The target is a CARD domain-containing protein from Testudinoidea, possibly just one domain of it: FRHSLTILLNPAGSGGKGQQPEPSDSATGKEEEHFVDRYRVQLIERTTPVEPILDLLHGTVLDNEQYQTIRSGSTSQEKMRKLYQLMPSWNKKCKDQFYEALKAKNRFLIEDLEGN

The starting antibody Fv, numbered sequentially along each chain: VH: DVQLQESGPSLVKPSQTLSLTCSVTGDPSKRDDWSWIRKFPGNRLEYMGFVFGSYITFYNPSLKSRISITRDTSKNQYYLDLNSVTTEDTATYYCANTDLDYWGQGTLVTVSA VL: DIVLTQSPATLSVTPGNSVSLSCRASQSISSYLHWYQQKSHESPRLLIKYASQSVSGIPSRFSGSGSGTDFTLSINSVETEDFGMYFCQQDYGLAFTFGGGTKLEIK

Nothing here is measured: every structure and every effect on binding comes from a structure prediction model.

Round 1 tries heavy-chain F52Y+S54Q+Y55H+F58Q. In the starting design, the first parent, F52 rests against target E100, K103, A104 and R107, and Y55 against target K93, D96, Q97 and E100. S54 and Y55 make backbone hydrogen bonds to that glutamate, while F58 grazes target L56. Predicted affinity is lower. The antibody docks differently, with Y52 on target L56, E100 and A101, Q58 bonded to the backbone of target H58, and H55 without a lasting partner. Losing the broad Y55 contact may be part of the cost.

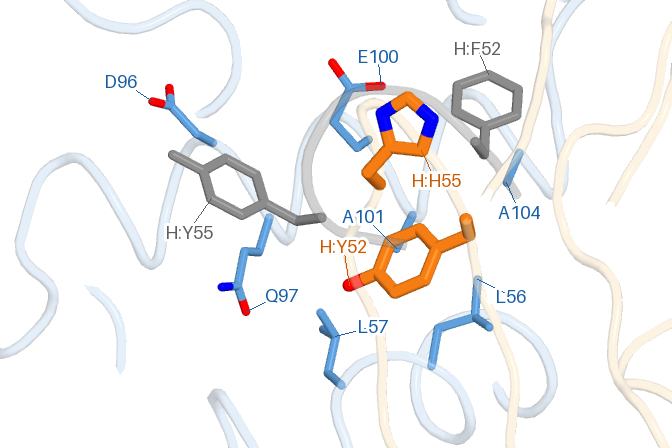
Heavy-chain F52Y+Y55H near target L56, Q97 and E100, with old side chains gray, new ones orange and target residues blue. The close-ups each come from a single predicted structure, whose polar contacts are dashed; some don't hold up in repeat predictions, and the text doesn't count them.

Round 2 makes heavy-chain R31S, removing a positive charge close to target R107. The edit is predicted to destabilize the complex. Serine finds no stable contact, and as the antibody shifts, heavy-chain F52 leaves target R107 and light-chain L94 leaves target K105. Those losses may outweigh both the relief from repulsion and a new contact between light-chain Y50 and target F108.

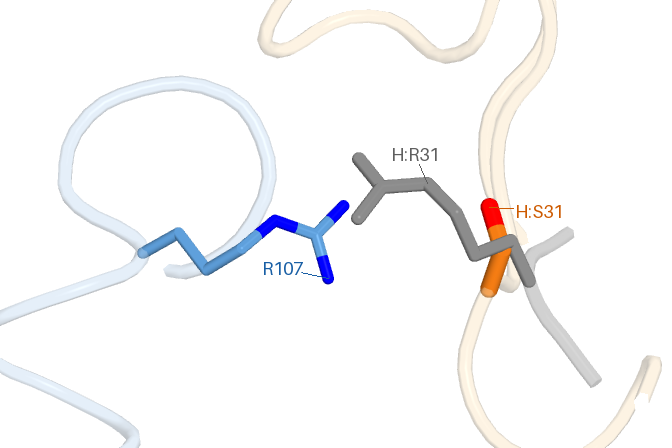
Heavy-chain R31S beside target R107.

In round 3, heavy-chain S54Y enlarges a residue whose contact is a backbone hydrogen bond to target E100. Predicted affinity is essentially unchanged, so the parent stays. The bond survives a shift in pose, and the ring's added contacts with target G16 and K17 bring no evident benefit.

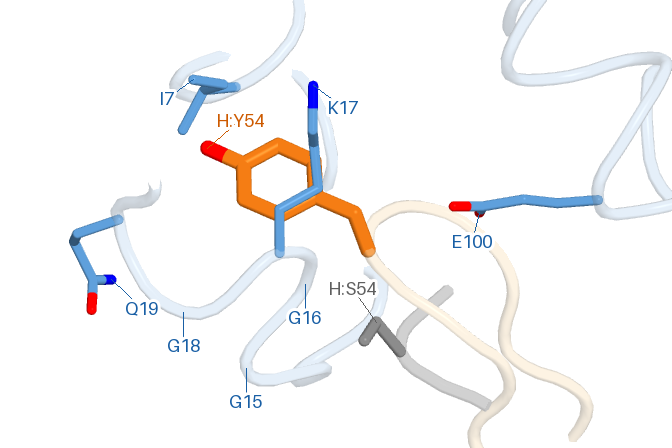
Heavy-chain S54Y with target G16, K17 and E100.

Round 4 combines heavy-chain F52Y+I56S+D99S. F52 lies along the target helix from E100 to R107, I56 nestles against target L56, E100 and A101, and D99 forms a salt bridge with target R107. The set is predicted to be severely damaging. The model cannot place this variant reliably, but giving up a hydrophobic contact and a charge pair together is a plausible cause.

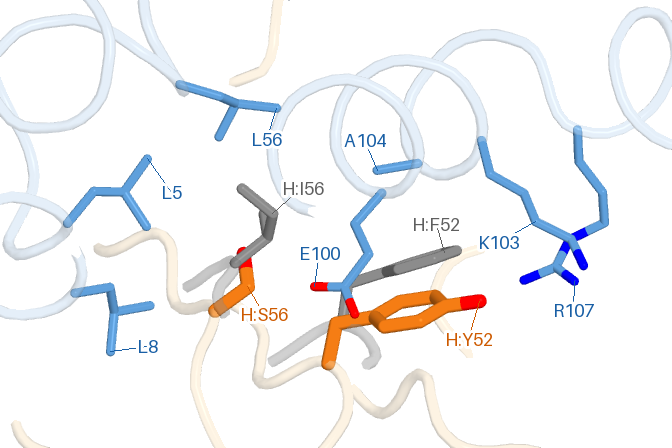
Heavy-chain F52Y+I56S laid onto the parent's pose, near target L56, E100, A104 and R107.

Round 5 changes only the isoleucine that meets target L56, E100 and A101, with heavy-chain I56W. Predicted affinity is far lower. No trustworthy pose emerges; tryptophan is hydrophobic too, but probably too bulky for this spot.

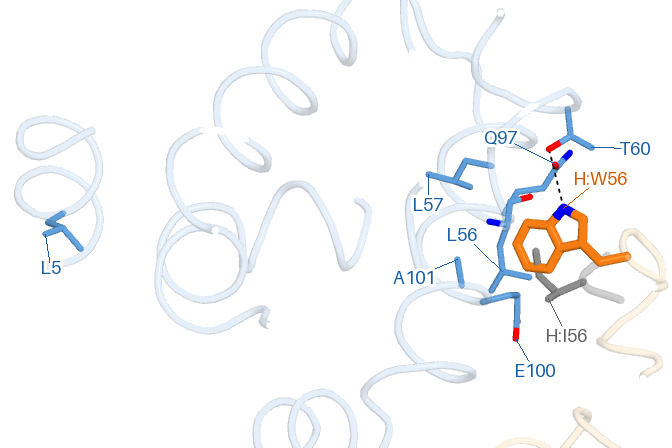
Heavy-chain I56W among target L56, Q97, E100 and A101.

Round 6 pairs heavy-chain F50Y+F52N+S54N with light-chain L94I. F50 brushes target L56 and A104, F52 and S54 engage the helix carrying target E100, and L94 sits against target P52, D55, L56 and K105. Together the edits are predicted to destabilize the complex greatly. The new contacts are uncertain, and losing the ring at heavy-chain 52 is only one possible reason.

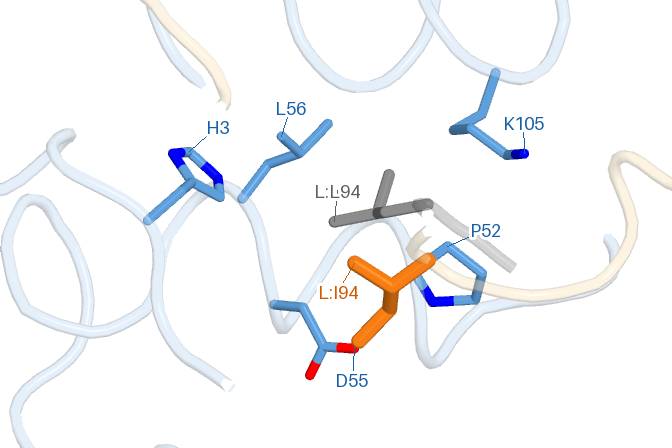
Light-chain L94I laid onto the parent's pose, with target P52, D55, L56 and K105.

Round 7 brings heavy-chain R31E+G53Q+T98L. R31 is near target R107, T98 just reaches that arginine, and G53 skims target E100. Predicted affinity is much lower. Glutamate might be expected to attract target R107, but without a dependable pose, the contacts cannot explain the result.

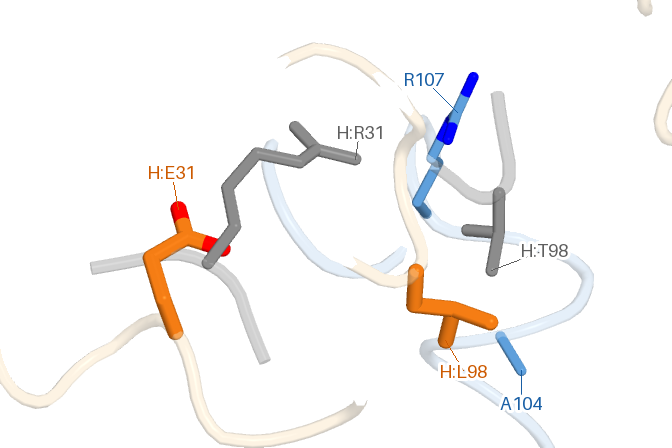
Heavy-chain R31E+T98L near target A104 and R107.

Round 8 returns to the serine with a backbone bond to target E100, making heavy-chain S54K. The edit is predicted to be advantageous, and this design becomes the parent. The pose shifts, yet lysine shows only the same backbone bond. Since tyrosine here made little difference, longer-range attraction to the target's glutamate is a reasonable guess, though no salt bridge appears.

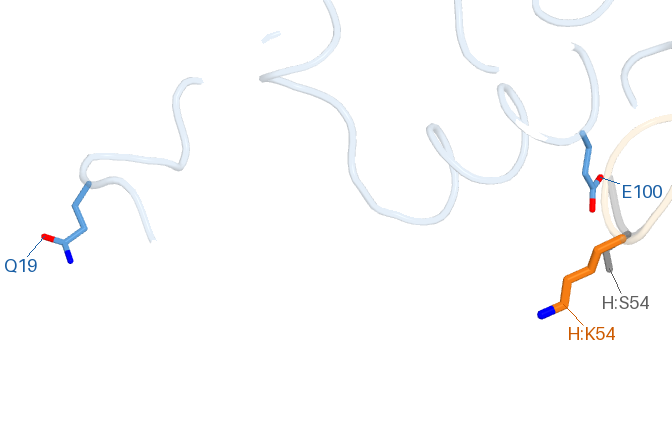
Heavy-chain S54K with target Q19 and E100.

Round 9 tests light-chain S54L, at a CDR-L2 position with no consistent target contact. It is predicted to be tolerated, with no gain, and is not kept. Leucine does not engage the target either.

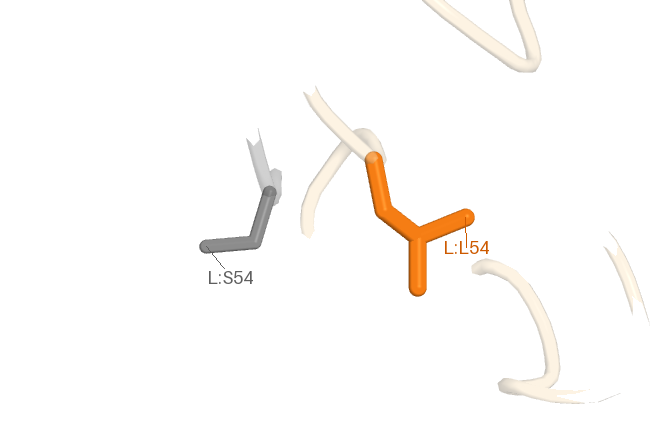
Light-chain S54L, with no target residue close enough to draw.

Round 10 joins heavy-chain I56V+T57K+T98H to light-chain Y32R. I56 touches target L56, E100 and A101, T57 has no regular partner, and T98 grazes target F1 and R107. Y32 leans on target P49 and bonds to the backbone of target T48. Predicted affinity is higher, and all four edits carry forward.

In the adjusted pose, V56 keeps the isoleucine's contacts and K57 brushes target L56. H98 settles against target A104 and hydrogen-bonds to its backbone. R32 keeps the tyrosine's contacts and adds bonds to target N106 and the backbone of target K105, despite that lysine's like charge. The added hydrogen bonds probably help, although no edit is tested alone.

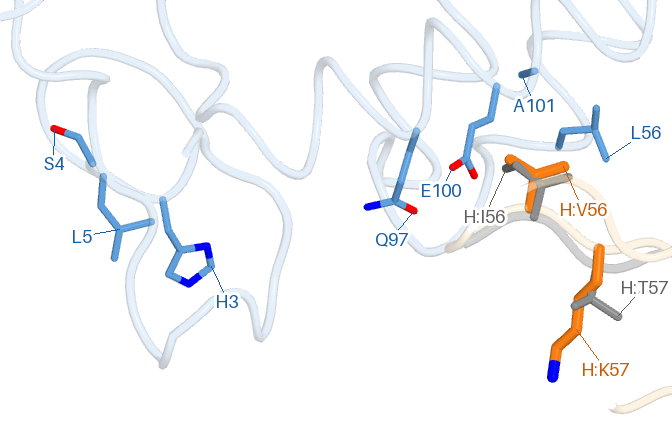
Heavy-chain I56V+T57K near target L56, Q97, E100 and A101.

Round 11 applies heavy-chain D33S+F52L+G53N. D33 forms a salt bridge with target R107, F52 covers the helix around target A104, and G53 lightly touches target E100. The predicted complex is strongly destabilized. No reliable placement results, so the loss could stem from the missing ring, the missing charge or crowding where glycine was.

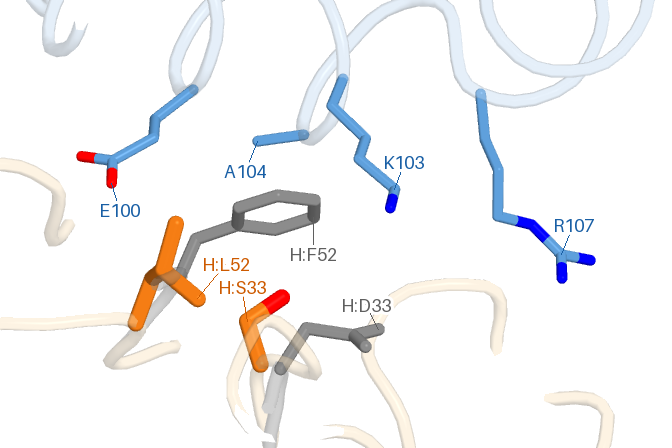
Heavy-chain D33S+F52L with target E100, K103, A104 and R107.

In round 12, light-chain V55M alters another CDR-L2 residue with no persistent target contact. Predicted affinity stays about level, and the parent is retained. Methionine also remains out of contact, and a backbone bond from light-chain Y92 to target K105 disappears at little apparent cost.

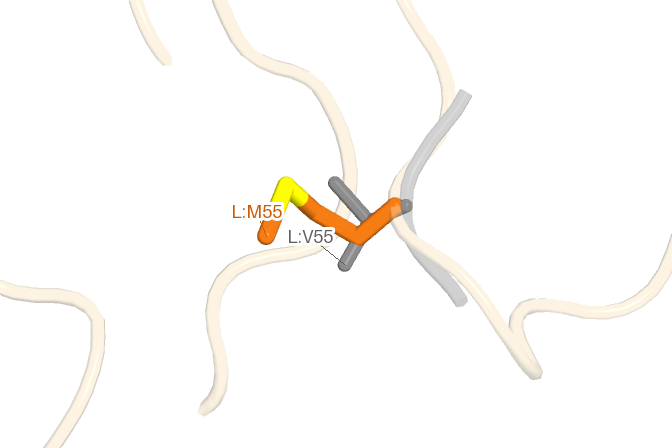
Light-chain V55M, with no target residue within drawing range.

Round 13 makes heavy-chain F58L, replacing a ring that only grazes target L56. This is predicted to be highly damaging. Leucine loses touch with the target and the antibody shifts. Light-chain L94 gains a backbone bond to target K105, but heavy-chain F50 comes off target L56, heavy-chain F52 off target R107, and light-chain R32 off target P49. The ring may brace its neighbors, mattering more than its own contact suggests.

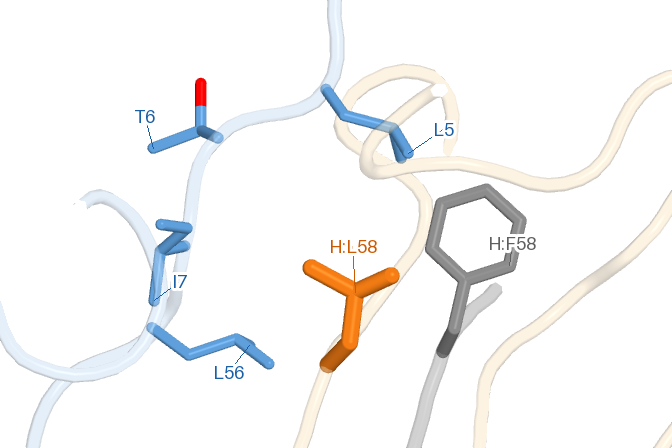
Heavy-chain F58L near target L5, T6, I7 and L56.

Round 14 combines heavy-chain D33N+G53R with light-chain R32Y+Y92F. D33 pairs with target R107 and G53 skims target E100. R32 and Y92 both touch target P49 and bond to target K105, with R32 also bonding to target T48 and N106. Predicted affinity is far lower. In a different docking arrangement, N33 makes only glancing contacts, R53 forms a salt bridge with target E100, Y32 bonds to target E51, and F92 makes a backbone bond to target R71. These new bonds apparently cannot replace the old network.

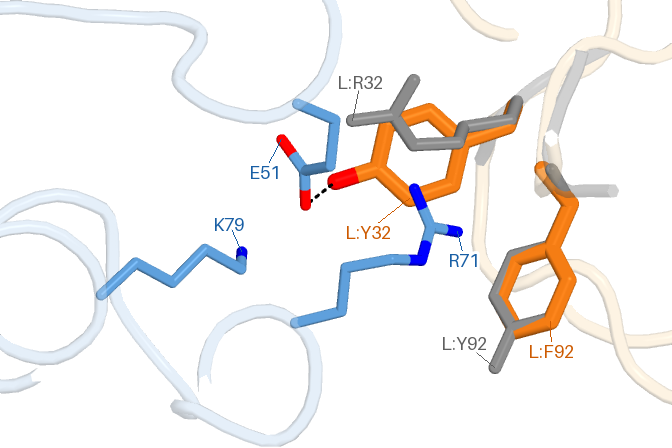
Light-chain R32Y+Y92F, with the parent laid onto the new pose, near target E51, R71 and K79.

Round 15 tries heavy-chain D33G with light-chain A95P+F96D. D33 holds its salt bridge to target R107, A95 has no steady partner, and F96 just reaches target K105. The edits are predicted to stabilize the complex, giving a new parent.

Neither G33 nor P95 engages the target, and D96 only brushes target K105. Elsewhere, heavy-chain F58 closes onto target L56 and light-chain L94 onto target K105. Heavy-chain R31 and F52 part from target R107, and light-chain R32 loses its bond to target T48. The benefit may be indirect, with glycine and proline reshaping their loops. In this combination, at least, the heavy-chain D33 salt bridge looks dispensable.

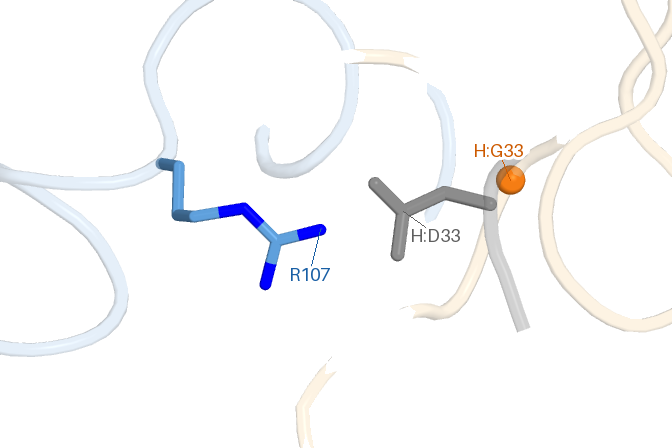
Heavy-chain D33G beside target R107.

Round 16 puts heavy-chain D32P+K54Y together with light-chain L94Y. D32 forms a salt bridge with target K103, K54 has its backbone bond to target E100, and L94 lies against target P52, L56 and K105. Predicted affinity is much lower, and the parent stands. As the pose shifts, Y54 keeps the backbone bond, but P32 loses the salt bridge and Y94 no longer reaches target K105. Either loss, or removing the binder's lysine charge, could contribute.

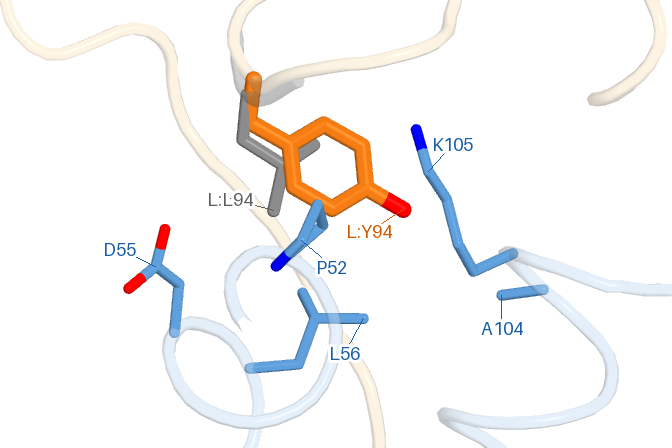
Light-chain L94Y with target P52, D55, L56 and K105.

The best design comes from round 15, with predicted affinity far higher than at the start. It carries heavy-chain D33G+S54K+I56V+T57K+T98H and light-chain Y32R+A95P+F96D: VH: DVQLQESGPSLVKPSQTLSLTCSVTGDPSKRDGWSWIRKFPGNRLEYMGFVFGKYVKFYNPSLKSRISITRDTSKNQYYLDLNSVTTEDTATYYCANHDLDYWGQGTLVTVSA VL: DIVLTQSPATLSVTPGNSVSLSCRASQSISSRLHWYQQKSHESPRLLIKYASQSVSGIPSRFSGSGSGTDFTLSINSVETEDFGMYFCQQDYGLPDTFGGGTKLEIK

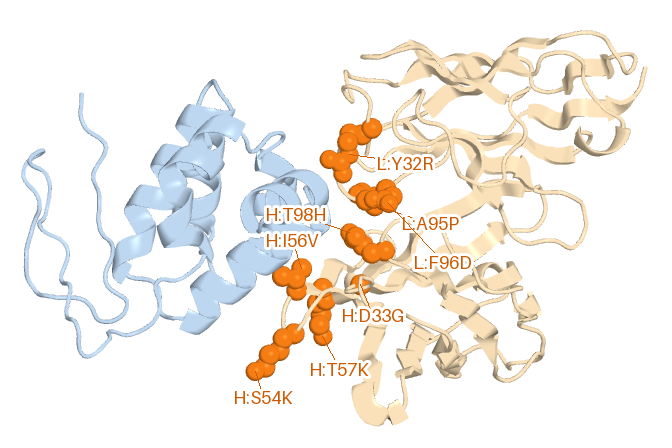
The whole final complex, with the target pale blue, the binder pale orange and side chains that differ from the start as orange spheres.

The predictions favor a binder that covers the target's helical surface from K93 to R107 and the neighboring patch at target L56. Heavy-chain CDR-H2 supplies much of the packing, with aromatic rings at 50, 52, 55 and 58 and a compact hydrophobic residue, valine or isoleucine, at 56. Heavy-chain 54 to 56 hold target E100 through backbone hydrogen bonds, and lysine is the best residue tried at 54.

Around that core, the favored design sets acidic heavy-chain D32 and D99 against target K103 and R107. Heavy-chain H98 and light-chain R32 offer hydrogen bonds to the target backbone at A104 and K105. Light-chain D91 adds a backbone bond to target K105, light-chain Y92 covers target P49, and a leucine at light-chain 94 spans target P52, L56 and K105.

The clearest things to avoid are tryptophan at heavy-chain 56, leucine at heavy-chain 58 and, less severely, serine at heavy-chain 31. Every variant replacing heavy-chain F52, heavy-chain G53 or light-chain L94 also has lower predicted affinity, though always alongside other edits. Overall, the predictions favor keeping the aromatic core intact and adjusting the polar contacts around it.